Binder design against Ribosomal RNA small subunit methyltransferase D

The target is Ribosomal RNA small subunit methyltransferase D from a Gammaproteobacteria bacterium.

Target sequence: MKHQRSLRIIGGKWRGRKVSFSDRKEIRPTGDRIRETLFNWLTNEMADACCLDLFAGSGILGIEALSRGAAKITFVDREKDITNSIKDNLETLGASNFKLRHNDATTFLEETEQVFDVIFLDPPFHQDNLNSLISIIKKRGLSHGLVYVETESTQVFSDLPDYCDIYRQKKAGRVCYGLISIS

Starting design: QPLEDMTNLERRRVLFRLRRRIEEAGSEEEAEAVRREYREARAAWGGTGNPILLRMLDAVEEAIRRRQ

Backbone model:
């Protein structure tokens, strides 16, 4: 890790505060414009929500959710230094309503006893196992509501199982993203 | 709690549960209970400007229709 990069929190109680993360290839944070669109879609859905950031990376999605009134957030990442970095950012912000899980995403979904109001599914683009994760969330009943999906795959949204509904969908350059439910 | 007093989060949870209940209903009695609750939710929330709730209402209606 040669450099630290930063992202600005766009809204909520930490608007304008910065989140630091290492400049590494595996961390491709959701861009400002996509995050603004996402949280505009979620304007009426964040207050008191229980959220999951399953591929946390920089943690910016879960941190933005907390800033906008989520009751709690679980951050999952398979890399310990990433979960440690997220912890440092959250402590700097004075946050207290979070959990950090150094864990594989699939293993976390198979083991958790939590049910979530909002799940952020933003895997690294070359690790596109979204259909498998969606299947586990369905099988185990882990979602009460909304699931954010971000991908470069042109087929993920068109190939969703019949138990999924698309509520919002957009494309920004090569990134396809949207809100679905998994019933 | 009256349907009009629910937060958007609570409304979304109700609609998600209605969708699941109709898809898993094992009797016509349970299916009819879901249809009745759906009609009440549509009457209460169908006039809102919330596009996510409207799409969830539509998803429940479609699930009801697919069951017959």

Every structure and every binding outcome described here is computed by a model, not measured at the bench, and should not be taken as an experimental finding.

1. Problem: The template, meaning the best design so far, is at first the starting design. Its Phe16, on helix 1, lies against the target's Ser143, His144, Gly145, Ile182 and Ser183. On helix 3, Ile52 rests on the target's Leu146, Arg55 hydrogen-bonds to the backbone of Ile166 and covers Tyr167, and Met56 also meets Tyr167. Assuming the Phe16Leu + Ile52Tyr + Arg55Glu + Met56Phe variant were built, would it beat the template at binding the target? Solution: Probably not; it is predicted to fall short, so none of the four is kept. The model gives no dependable placement for the new side chains. One possible reason is that leucine, smaller and not aromatic, covers less of the Phe16 patch.

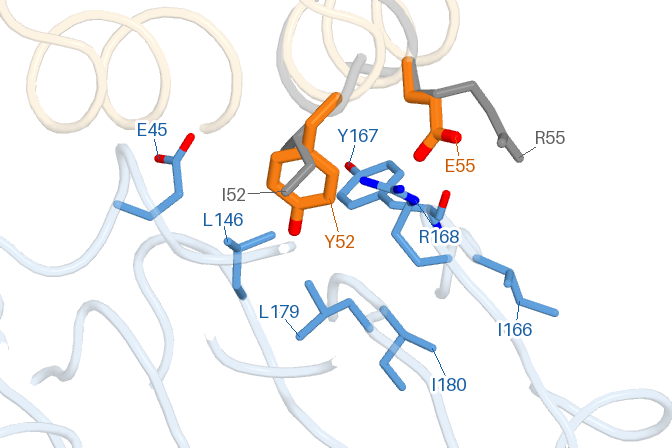
Ile52Tyr and Arg55Glu laid onto the earlier design's pose, with the old side chains gray, the new ones orange and the target's residues, including Leu146, Ile166 and Tyr167, blue. The close-ups each come from a single predicted structure, whose polar contacts are dashed; the discussion ignores those that don't recur across predictions.

2. Problem: Arg13, on helix 1, forms a salt bridge with the target's Asp117. Estimate whether Arg13Glu improves, impairs, or maintains binding. Solution: Likely impairs; the template stands. The new contacts can't be placed with confidence, but the charge argument is simple: glutamate is negative, like Asp117, so attraction probably turns into repulsion. With only one substitution, the predicted loss belongs to this position.

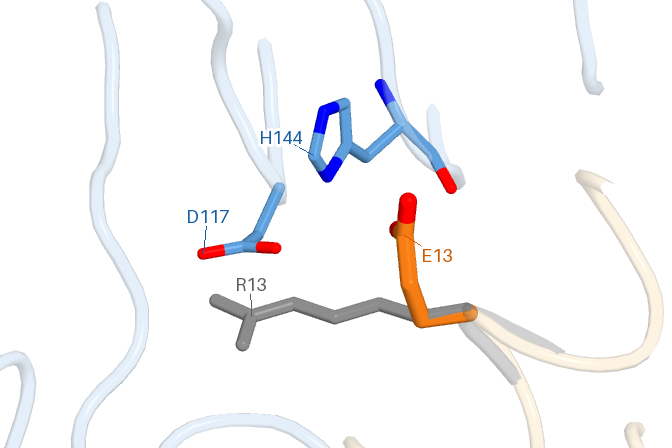
Arg13Glu laid onto the earlier design's pose, near the target's Asp117 and His144.

3. Problem: Asn8 and Phe16 are on helix 1, where Asn8 sits on the target's Asn44 and Phe16 covers the Ser143 to Gly145 stretch with Ile182 and Ser183. Asn50, in a loop, grazes Asn44 and Glu45; Ala59, on helix 3, grazes Asp165 and Tyr167. Does Asn8Pro + Phe16Arg + Asn50Asp + Ala59Asp disrupt the binder's association with the target? Solution: Yes, association is predicted to be disrupted, and the template is unchanged. No reliable new contacts emerge. Replacing an aromatic ring with a charged chain at position 16 may be costly, though the four effects can't be separated.

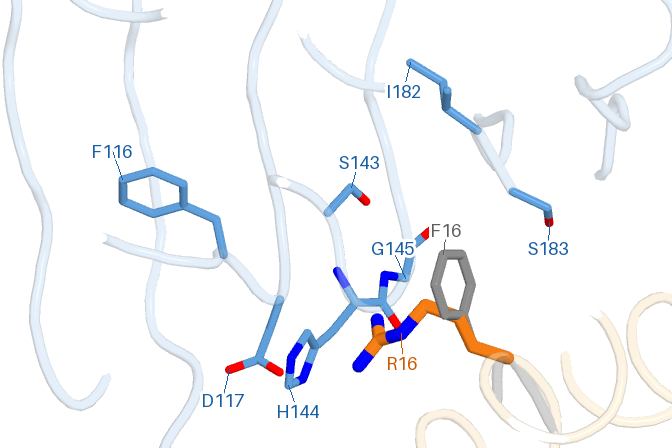
Phe16Arg laid onto the earlier design's pose, near the target's Ser143, His144, Gly145, Ile182 and Ser183.

4. Problem: Three helix 1 residues change. Leu9 nestles against the target's Asp48 and Asp117, Arg19 pairs with Asp165 in a salt bridge, and Arg20 only brushes Gly141. Assuming the Leu9Lys + Arg19Lys + Arg20Lys variant were built, would it beat the template at binding the target? Solution: Probably not; it is expected to fall short, and the substitutions are dropped. Lysine keeps the positive charge at 19 and 20, and at 9 it even brings one toward two aspartates, so charge doesn't account for the result. The predicted contacts are too uncertain to say more.

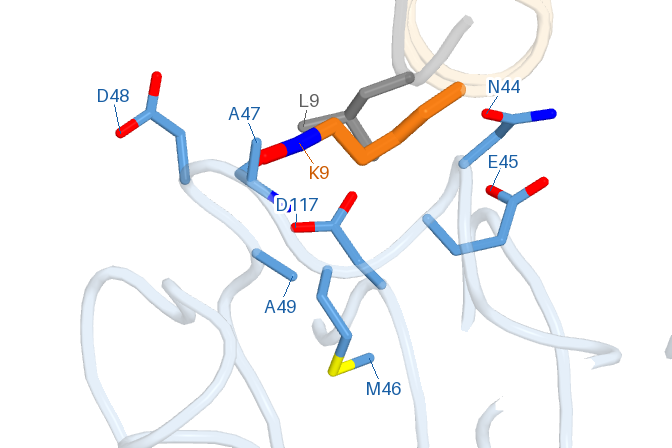
Leu9Lys beside the target's Asp48, Ala49 and Asp117.

5. Problem: Phe16 still covers its patch from Ser143 to Gly145 with Ile182 and Ser183, Ile52 rests on Leu146, and Arg55 bonds to the backbone of Ile166 while lying over Tyr167. Estimate whether Phe16Leu + Ile52Phe + Arg55Lys improves, impairs, or maintains binding. Solution: Likely impairs, and the template holds. The new side chains have no trustworthy positions. Phenylalanine is bulkier than isoleucine and may fit poorly at 52, but the other two changes could be equally responsible.

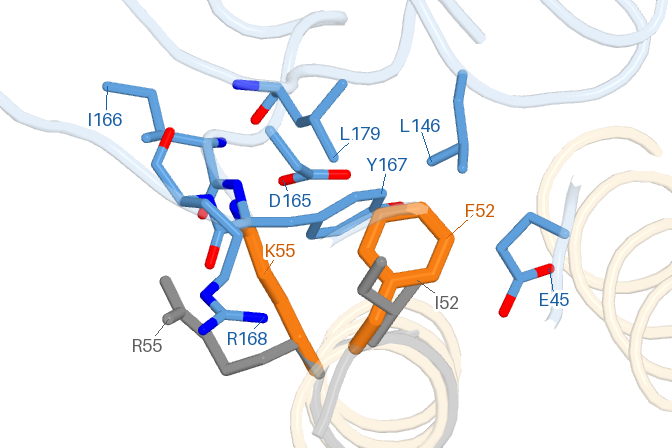
Ile52Phe and Arg55Lys laid onto the earlier design's pose, near the target's Leu146, Ile166 and Tyr167.

6. Problem: On helix 1, Phe16 holds the same patch, Arg19 makes its salt bridge with the target's Asp165, and Glu23 just reaches Ser183. Does Phe16Arg + Arg19Thr + Glu23Asp disrupt the binder's association with the target? Solution: Yes, the model expects association to be disrupted, and nothing is carried forward. It doesn't settle where the new side chains go. As with the earlier arginine at 16, swapping a ring for a charge is a plausible cause, not an isolated one.

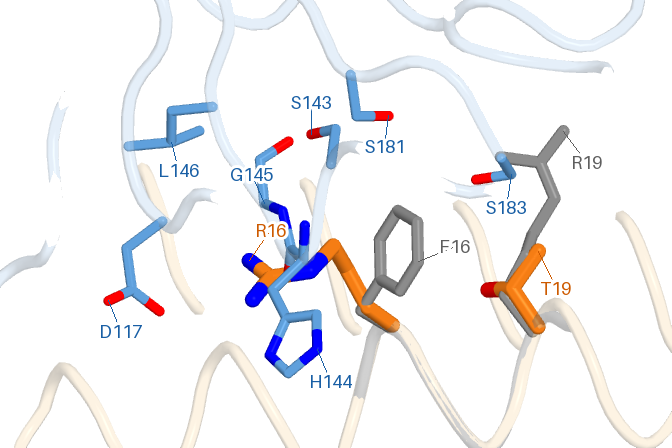
Phe16Arg and Arg19Thr laid onto the earlier design's pose, near the target's Ser143, His144, Gly145 and Ser183.

7. Problem: Asn8 touches the target's Asn44, Arg13 is bridged to Asp117, and Phe16 lies on its patch around His144. Assuming the Asn8Ser + Arg13Lys + Phe16Tyr variant were built, would it beat the template at binding the target? Solution: Probably not; it is predicted to rank below the template, which remains. These are mild exchanges: lysine keeps the charge and tyrosine keeps the ring. Without a confident pose, the contacts don't show which one hurts.

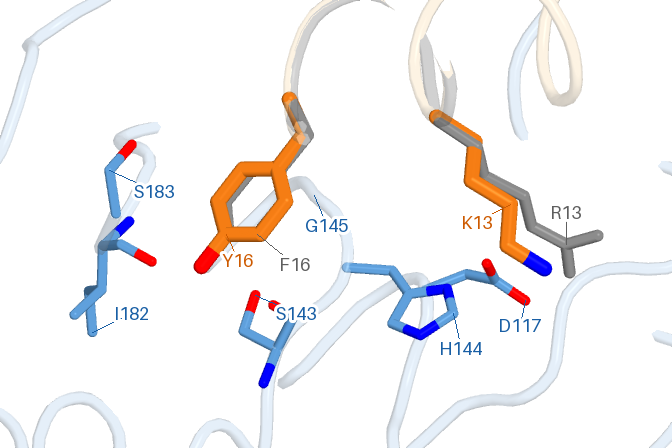
Phe16Tyr and Arg13Lys laid onto the earlier design's pose, near the target's Asp117, Ser143, His144 and Gly145.

8. Problem: Arg55, on helix 3, hydrogen-bonds to the backbone of the target's Ile166 and lies on Tyr167. Estimate whether Arg55His improves, impairs, or maintains binding. Solution: Likely improves, and by a large margin; Arg55His joins the template. His55 now bonds to the backbone of Tyr167 and still covers that residue. Elsewhere, Phe16 also reaches Ser181, Arg19 gains a bond to the backbone of Asp162, and Ala59 settles on Asp165. Histidine is both aromatic and polar, which probably suits a tyrosine beside exposed backbone.

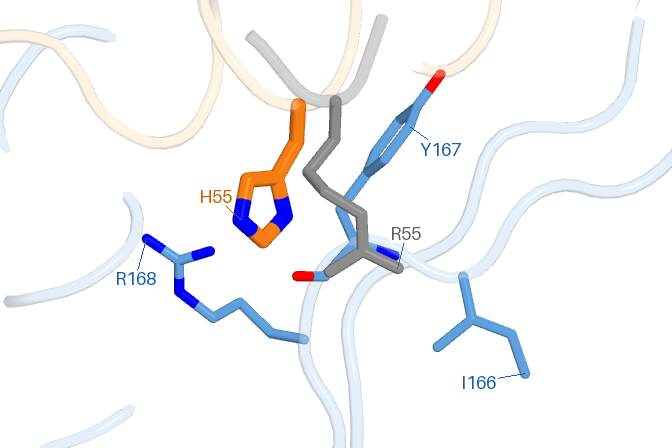
Arg55His near the target's Ile166, Tyr167 and Arg168.

9. Problem: In the new template, Arg12 forms a salt bridge with the target's Glu45, bonds to the backbone of Glu45 and Asp117, and touches Leu146. Phe16 covers Ser143 to Gly145 and Ser181 to Ser183, Pro51 skims Arg168, and Met56 meets Tyr167. Does Arg12Ile + Phe16Arg + Pro51Asp + Met56Gln disrupt the binder's association with the target? Solution: Yes, association is predicted to be strongly disrupted, so the template stays. The new contacts are unresolved, but isoleucine has no charge to pair with Glu45, a likely part of the loss.

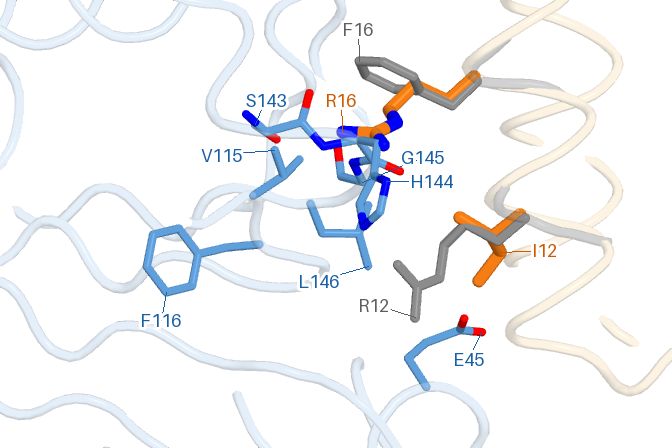
Phe16Arg and Arg12Ile laid onto the earlier design's pose, near the target's Glu45, His144, Gly145 and Leu146.

10. Problem: Leu9 lies on the target's Asp48 and Asp117, Arg20 on Ser183 and Ala59 on Asp165, while Pro51 skims Arg168. Assuming the Leu9Ile + Arg20Glu + Pro51Arg + Ala59Gly variant were built, would it beat the template at binding the target? Solution: Probably not; it is expected to fall far short, and all four are discarded. The model can't place them reliably. Arginine at 51 would bring a second positive charge near Arg168, which may repel, but no single change can be blamed.

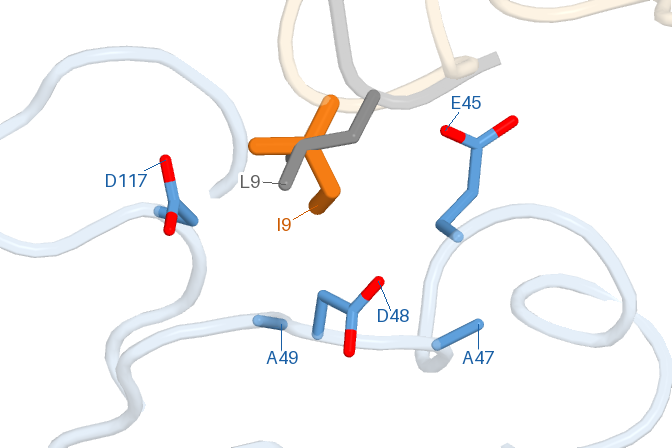
Leu9Ile beside the target's Ala47, Asp48, Ala49 and Asp117.

11. Problem: Phe16 covers the target's Ser143, His144, Gly145, Ser181, Ile182 and Ser183. Estimate whether Phe16His alone improves, impairs, or maintains binding. Solution: Likely impairs, so Phe16 is retained. The binder shifts. His16 touches Val115 and His144 and bonds to the backbone of Gly141, while Arg12 and Arg13 gain bonds to the backbone of His144 and Asp48. Arg12 loses its bond to the backbone of Glu45, and Arg19 its bond to that of Asp162. The smaller, more polar ring probably gives up too much packing here.

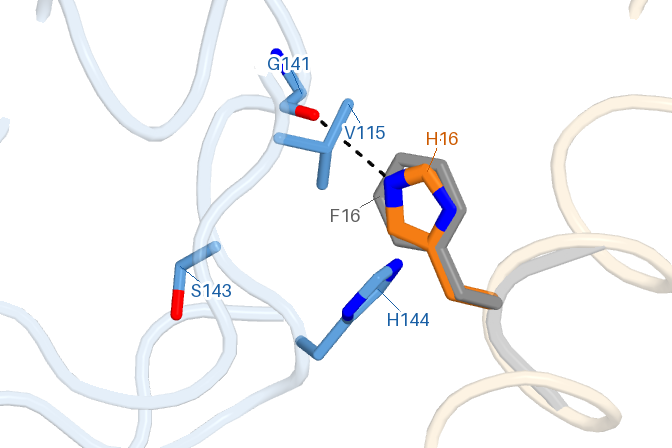
Phe16His, with the old binder laid onto the new pose, near the target's Val115, Gly141, Ser143 and His144.

12. Problem: Asn8 grazes the target's Asn44, Leu9 rests on Asp48 and Asp117, Arg12 pairs with Glu45, and Phe16 covers its broad patch. Does Asn8Pro + Leu9Glu + Arg12Tyr + Phe16Arg disrupt the binder's association with the target? Solution: Yes, association is predicted to be badly disrupted; the template is kept. No firm contacts replace the old ones. Glutamate at 9 would put a negative charge beside two aspartates, a probable contributor among four.

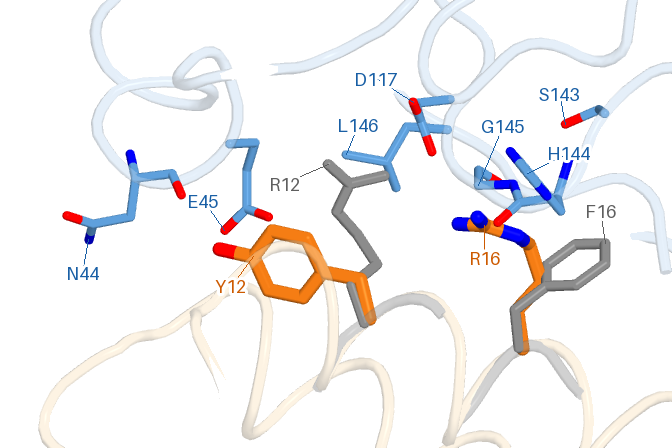
Phe16Arg and Arg12Tyr laid onto the earlier design's pose, near the target's Glu45, Asp117, His144 and Leu146.

13. Problem: Phe16 covers its patch; Arg19 bridges to the target's Asp165, bonds to the backbone of Asp162 and touches Ser183; Arg20 also lies on Ser183. Arg67, in a loop, has no steady contact. Assuming the Phe16His + Arg19His + Arg20Met + Arg67Trp variant were built, would it beat the template at binding the target? Solution: Most likely, yes, and all four are carried forward. The binder shifts, and His16 meets Val115 and His144 and bonds to the backbone of Gly141. His19 and Met20 make only light contact, and Trp67 none. Bonds from Arg12 and Asn50 to Glu45, and from His55 to Tyr167, are lost. Phe16His alone was predicted to hurt, so its companions matter, but the contacts don't show how.

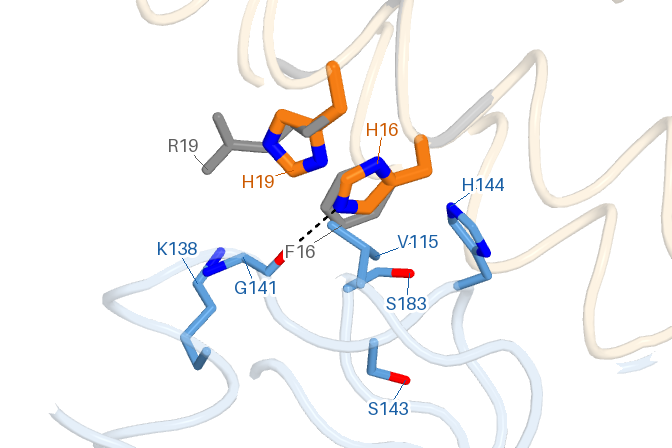
Phe16His and Arg19His, with the old binder laid onto the new pose, near the target's Val115, Lys138, Gly141, His144 and Ser183.

14. Problem: Glu10 and Glu24, on helix 1, have no steady contact with the target, while Ala59 now lies on its Ser183. Estimate whether Glu10Gln + Glu24Ala + Ala59Gly improves, impairs, or maintains binding. Solution: Likely improves, and all three enter the template. Yet Gly59 barely reaches Ser183, Gln10 and Ala24 still touch nothing, and Arg12 loses its packing on His144. The contacts don't explain the predicted gain.

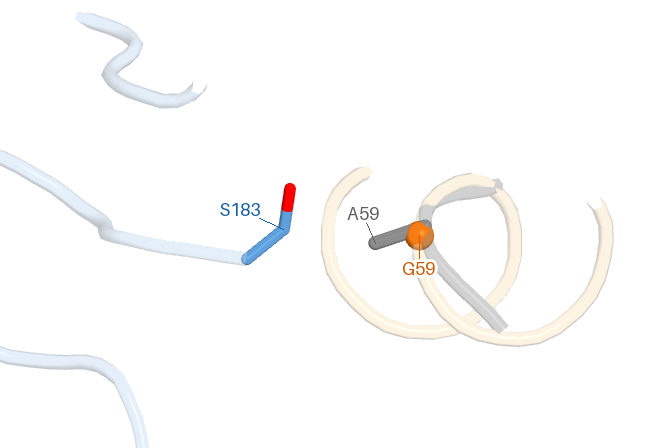
Ala59Gly near the target's Ser183.

15. Problem: In the shifted pose, His55 bonds to Ser181 and to the backbone of Tyr163, and lies among Cys164, Asp165, Ser181, Ile182 and Ser183 of the target. Does His55Phe disrupt the binder's association with the target? Solution: Yes, association is predicted to be severely disrupted, so His55 stays. The binder moves again and Phe55 has no steady contact; Arg12 and Arg13 also lose backbone bonds. Phenylalanine keeps a ring but can't form histidine's side-chain hydrogen bonds, the likely reason.

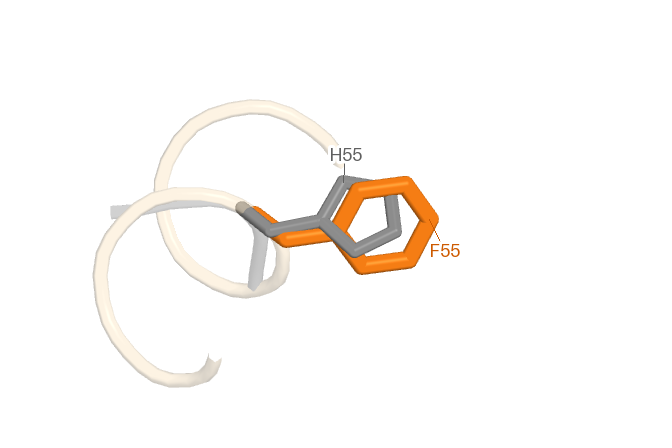
His55Phe, with the old binder laid onto the new pose and no target residue close enough to be drawn.

The best design overall is the template after Ala59Gly and its partners. It carries Glu10Gln, Phe16His, Arg19His, Arg20Met, Glu24Ala, Arg55His, Ala59Gly and Arg67Trp, and is predicted to bind far better than the start.

Final design: QPLEDMTNLQRRRVLHRLHMRIEAAGSEEEAEAVRREYREARAAWGGTGNPILLHMLDGVEEAIRRWQ

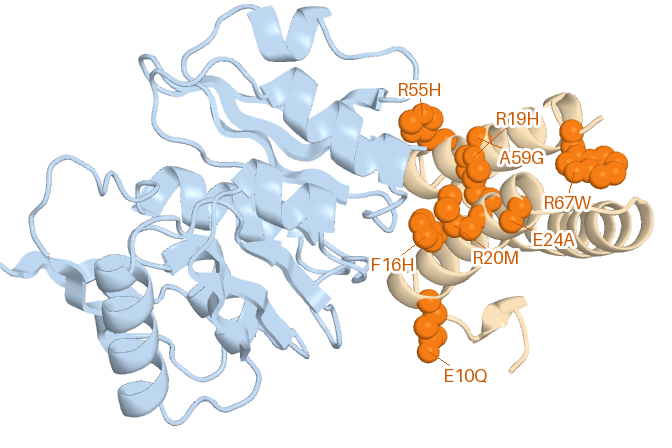
The whole final complex, with the target pale blue, the binder pale orange and the side chains that differ from the start shown as orange spheres.

What does this target want from a binder? The predictions favor two helices working together. On helix 1, Arg12 and Arg13 answer the target's acidic Glu45 and Asp117. Reversing the charge at 13 is predicted to hurt by itself; uncharged residues at 12 appear only in losing sets. Leu9 fits beside Ala49 and Asp117, and lysine, isoleucine and glutamate there all belong to losing sets.

Position 16 favors an aromatic side chain, but depends on its surroundings: phenylalanine beats histidine by itself, while histidine prevails alongside changes at 19, 20 and 67. Arginine or leucine there appears only in losing sets, as does tyrosine.

On helix 3, position 55 gives the clearest lesson. Histidine is strongly favored over both arginine and phenylalanine, which suggests a ring that can also hydrogen-bond. Nearby, Pro51, Ile52 and Met56 supply mostly nonpolar contact around Leu146, Tyr167 and the His144 to Gly145 stretch; every replacement tried there sits in a losing set, so their separate worth is uncertain.

The predictions advise against negative charge facing Asp117, and against giving up His55's polar ring. Glycine at 59 appears in both a losing and a winning set, so it supports no rule of its own.